# A nanobody against an HPr domain-containing protein

The surface we are looking at is a patch of two helical stretches and a loop, with greasy side chains next to polar and charged ones. It belongs to an HPr domain-containing protein from Bacillaceae, and the binder covering it is a nanobody. Nobody has measured binding here: every structure and every outcome comes from a computer prediction.

Target sequence: MKEIMSANVIILNKFNMKKMLEIYQTAKQFKGSTYLYCRHRAVDAENLPKLVSFLLTLESGSMVKIIAEGEDVSKHLDGIQSICTSDISLMQKSKKHFLNTSETFQI

Starting nanobody: QVQLVESGGGLVQSGDSLRLSCTASGRTFSIDVMGWYRQAPGKRRELVADILDWGYTAYADSVKGRFTISRDNTKDTVYLQMNSLKPEDTAVYYCNAYTLADLAEYWGKGTQVTVSS

Numbering runs sequentially along each chain, rather than by an antibody scheme.

The target offers hydrophobic M17 and L21 on one helical stretch, beside K18, E22 and Q25. The other contributes L48, P49, V52 and L56, and the loop holds K14, F15 and N16. The nanobody starts with CDR1 against M17 and L21, CDR2 spanning both stretches, CDR3 along K18 to Q25, and framework residues at the loop.

At each step we compare a variant with the reference, the best design up to that point.

## CDR2 and the tyrosine at E22

We begin with I51L in CDR2, and predicted binding is much weaker. I51 has no steady contact with the target, yet the leucine variant cannot be placed with confidence. Contacts do not explain this; perhaps isoleucine's shape supports its neighbours in the binder. We keep the starting design.

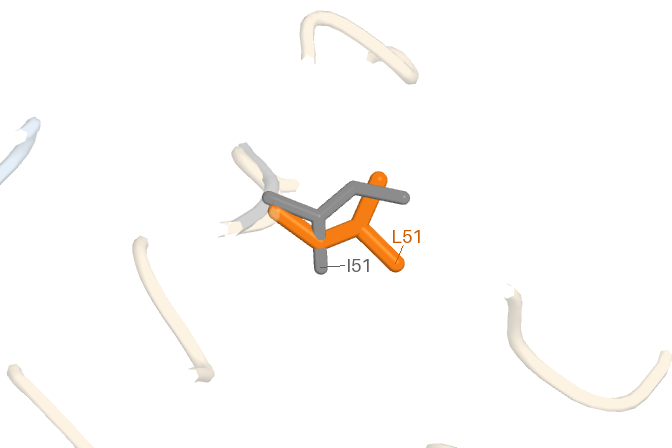
I51L laid onto the earlier pose, with the old side chain gray, the new one orange, and no target residue (blue in these close-ups) near enough to draw. In every panel, a dashed line is a polar contact in that particular model; a bond that most other predictions lack is treated as absent in the text.

Next comes Y98P in CDR3, which sharply reduces predicted binding. The tyrosine lies against the target's K18 and L21 and hydrogen-bonds to E22. Proline has neither that reach nor a hydroxyl, and it constrains the backbone, any of which could explain why no reliable complex emerges. Y98 stays.

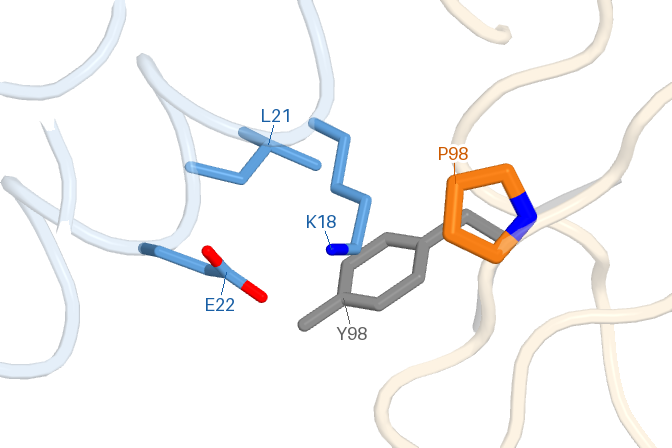
Y98P laid onto the earlier pose, beside target K18, L21 and E22.

With T57A in CDR2, predicted binding is improved. Threonine and alanine both only graze the target's M17 and L56. Elsewhere some packing even disappears: binder Y56 leaves target L56, Y98 leaves L21, and L100 leaves Y24. The contacts give no clear reason for the gain, but T57A becomes the reference.

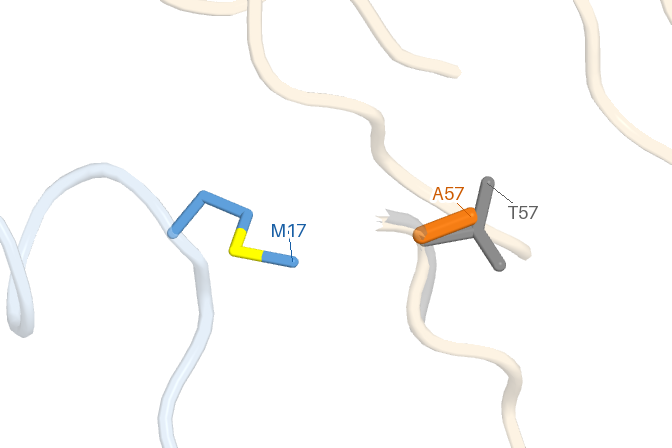
T57A near target M17.

## Around M17, K18 and L21

Now we pair V33Q in CDR1 with D50T in CDR2, and predicted binding is far weaker. V33 rests on the target's M17 and L21, while D50 sits against N16 and M17 and hydrogen-bonds to the M17 backbone. The variant has no dependable pose. Glutamine brings a polar group to a greasy spot and threonine removes the carboxylate, but we cannot divide the blame. Neither is kept.

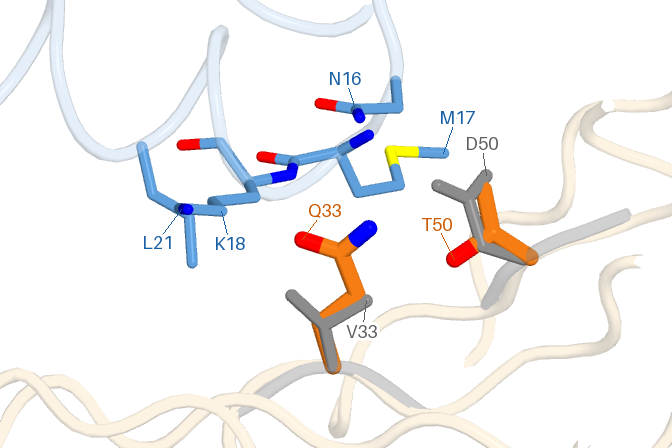
V33Q and D50T laid onto the earlier pose, with target N16, M17, K18 and L21.

E105L, in CDR3, greatly reduces predicted binding. In the reference, this glutamate forms a salt bridge with the target's K18. Leucine cannot pair with a charge, and the variant's placement becomes uncertain, which suggests that the pairing matters. We retain E105.

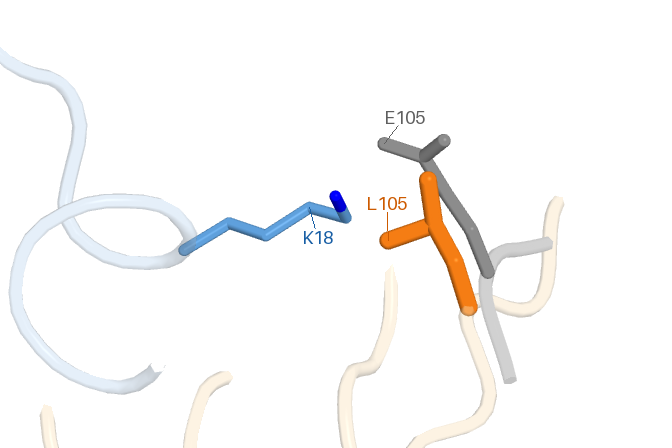
E105L beside target K18.

Combining D32E in CDR1 with D50Y leaves predicted binding much weaker. D32 touches the target's L21, and glutamate lengthens it while keeping the charge. Tyrosine puts a large ring where D50 meets the M17 backbone. Either could be why no convincing pose appears, and both are dropped.

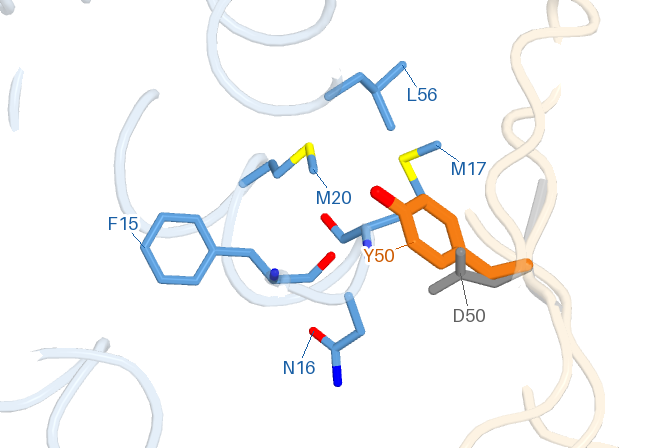
D50Y laid onto the earlier pose, among target F15, N16, M17, M20 and L56.

For L52M in CDR2 together with L100F in CDR3, predicted binding is strongly reduced. The binder's L52 nestles among target M17, L21 and V52, and L100 lies on L21 and Q25. Both replacements are hydrophobic, yet the model cannot settle on a complex. Shape may matter at one site or both, and we keep the leucines.

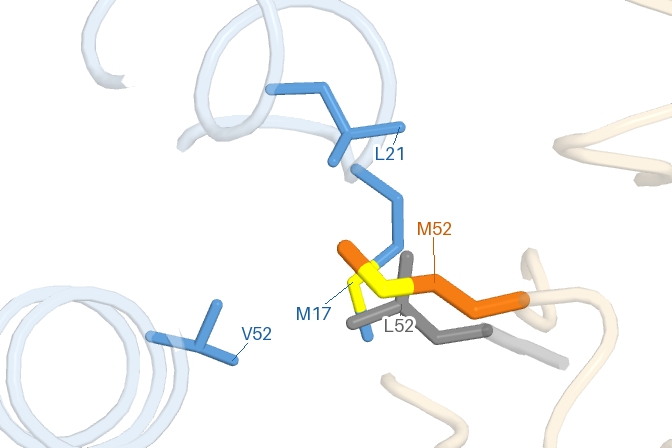
L52M with target M17, L21 and V52.

Back at position 98, Y98T makes predicted binding far weaker. In this reference the tyrosine packs against the target's K18 and E22, still hydrogen-bonding to E22. Threonine has a hydroxyl, but on a much shorter side chain, and no reliable pose results. Taken with proline, this suggests that tyrosine's ring and reach are what count, so it remains.

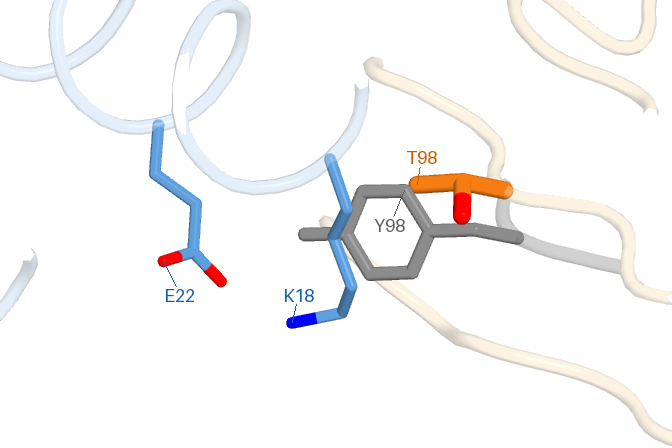
Y98T beside target K18 and E22.

## Position 50 and the M17 backbone

D50M alone sharply reduces predicted binding. Aspartate's short carboxylate is well suited to accepting a hydrogen bond from the target's backbone at M17. Methionine is longer and a poor acceptor, which may be why its variant has no clear placement. The reference stands.

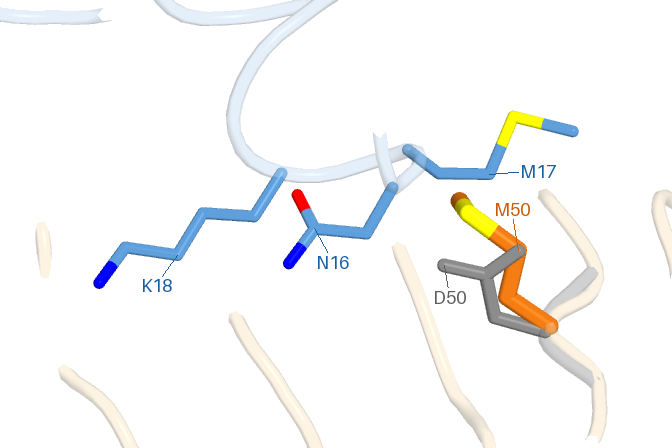
D50M laid onto the earlier pose, with target N16, M17 and K18.

With D50W, predicted binding is again much weaker, and the pose is uncertain. Tryptophan offers plenty of hydrophobic surface, but it cannot stand in for aspartate as an acceptor and probably crowds the target's N16 and M17. We discard it.

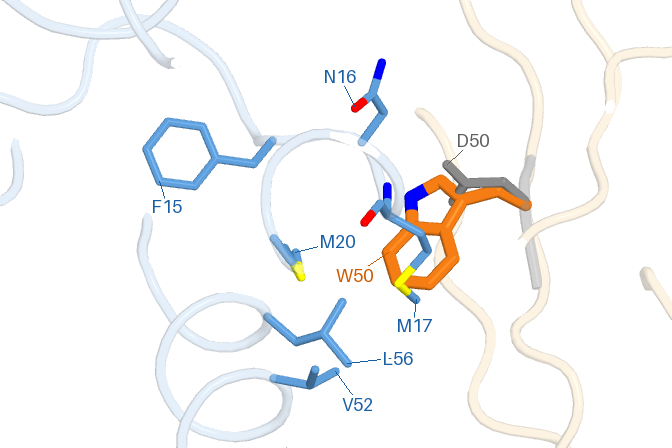
D50W laid onto the earlier pose, among target F15, N16, M17, M20, V52 and L56.

Then we have D50E, and predicted binding is reduced, though less severely. Glutamate preserves the packing on N16 and M17 and the backbone hydrogen bond. Elsewhere, framework L47 loses the target's N16, and Y98 trades packing on E22 for L21. The carboxylate seems to hold the pose, while the extra methylene may nudge the binder out of its preferred fit. Aspartate stays.

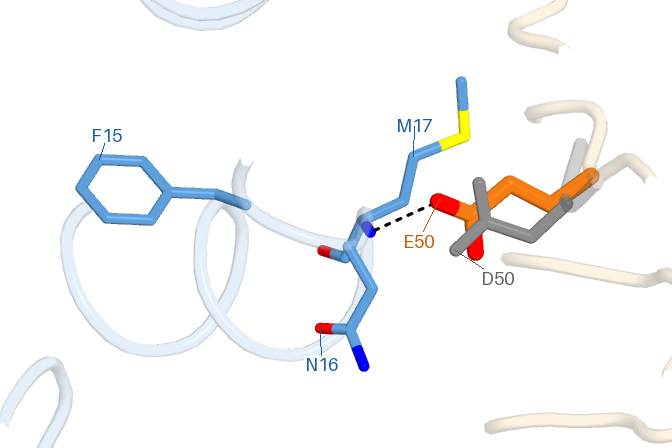
D50E with target F15, N16 and M17.

When D50A is joined by L100D, predicted binding is far weaker. Alanine has no side-chain group to bond with the M17 backbone, and aspartate puts a charge where leucine covers the target's L21 and Q25. The complex is no longer confidently modelled. Both mutations could contribute, and neither goes forward.

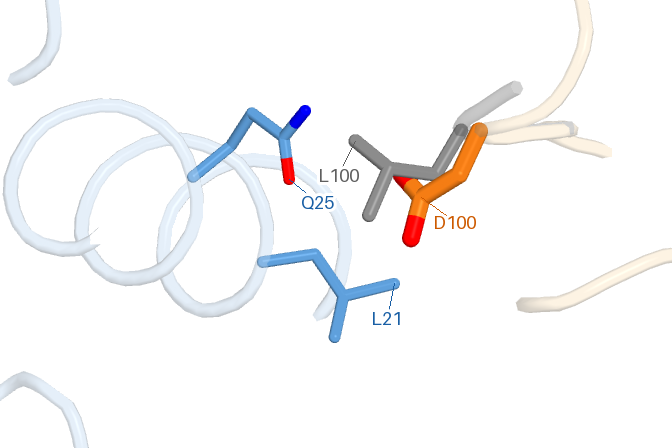
L100D laid onto the earlier pose, beside target L21 and Q25.

## The rim near Q25 and F15

L103K in CDR3 gives stronger predicted binding. The leucine has no steady target contact, and the lysine only brushes Q25. A charged side chain may suit this peripheral position better than a greasy one, though so slight a contact explains little. L103K joins T57A in the reference.

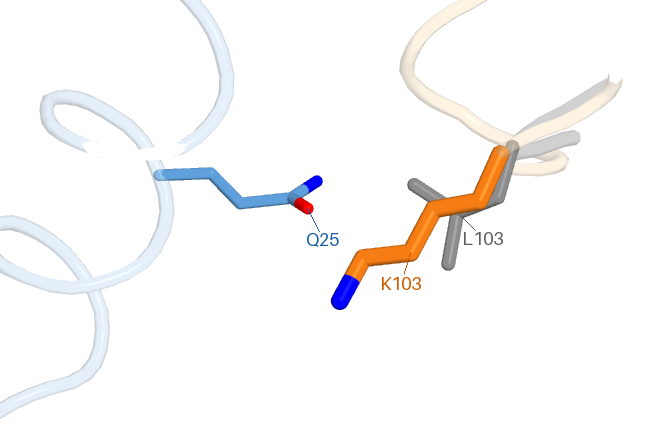
L103K near target Q25.

Over in CDR2, A58N improves predicted binding. Alanine hardly reaches the target's M17 and L56. Asparagine packs against both and hydrogen-bonds to the backbone of F15, while the binder's D50 picks up packing on N16, a contact that comes and goes between models. The amide plausibly fills spare room and satisfies a backbone group at once. We carry A58N forward.

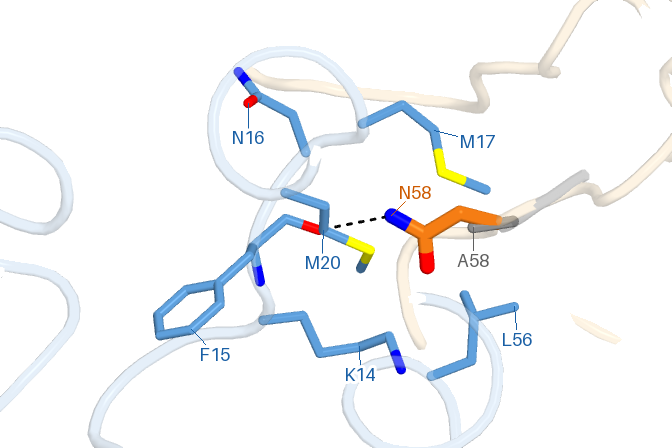
A58N among target K14, F15, N16, M17, M20 and L56.

## The helix carrying P49 and V52

With Y56V in CDR2 and D102Y in CDR3, predicted binding is stronger. The binder's Y56 lies on target V52 and S53, whereas valine only skims M17, V52 and L56. Position 102 makes no steady contact before or after. Elsewhere, W54 gains packing on the target's P49, and E105 on K18. The binder may be settling differently, but we cannot credit either mutation alone. Both enter the reference.

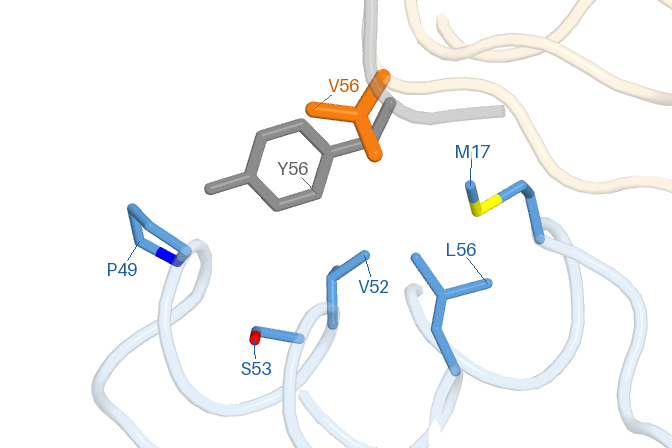
Y56V with target M17, P49, V52, S53 and L56.

L52S reduces predicted binding. The binder's leucine bridges target M17, L21 and V52, while serine only just reaches M17. W54 shifts from target P49 to V52, and D50 loses its packing on N16. A small polar residue probably leaves this hydrophobic patch underfilled, so we keep L52.

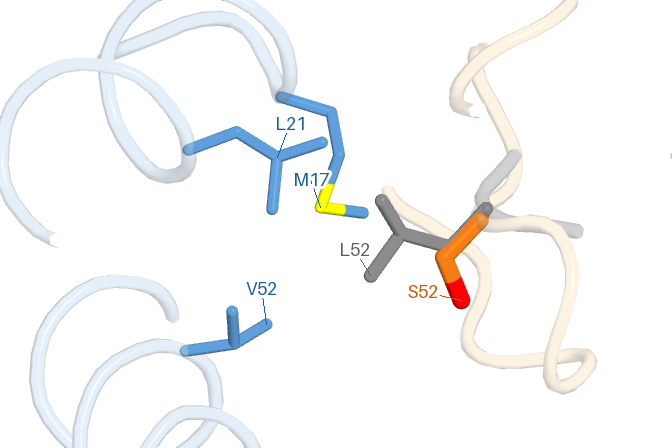
L52S with target M17, L21 and V52.

## What this surface asks for

The best design carries Y56V, T57A, A58N, D102Y and L103K. Its modelled interface is confident, and its predicted binding is much stronger than at the start.

Final nanobody: QVQLVESGGGLVQSGDSLRLSCTASGRTFSIDVMGWYRQAPGKRRELVADILDWGVANYADSVKGRFTISRDNTKDTVYLQMNSLKPEDTAVYYCNAYTLAYKAEYWGKGTQVTVSS

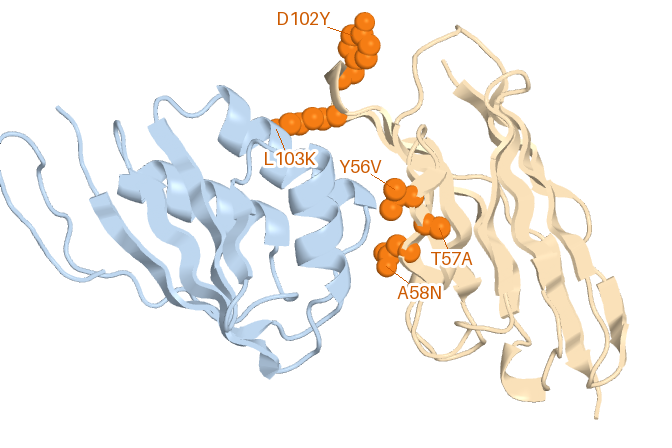
The final complex, with the target pale blue, the binder pale orange, and side chains that differ from the start as orange spheres.

The predictions favor hydrophobic cover for the target's M17 and L21, supplied by the binder's V33, L52 and L100, with W54 resting on target P49. Of these, only position 52 is changed alone, and there leucine beats serine.

Around that centre, they favor polar side chains of the right length. Aspartate at binder position 50 meets the M17 backbone, and asparagine at 58 meets the F15 backbone. Tyrosine at 98 reaches the target's E22, and glutamate at 105 pairs with K18. Framework Y37 and L47 also contact N16, though neither is varied.

The models argue against lengthening or neutralising binder D50, shrinking Y98 or L52, making position 105 greasy, or swapping I51 for leucine. They leave more freedom at the rim, where alanine at 57, lysine at 103, and valine at 56 together with tyrosine at 102 improve predicted binding with little direct contact.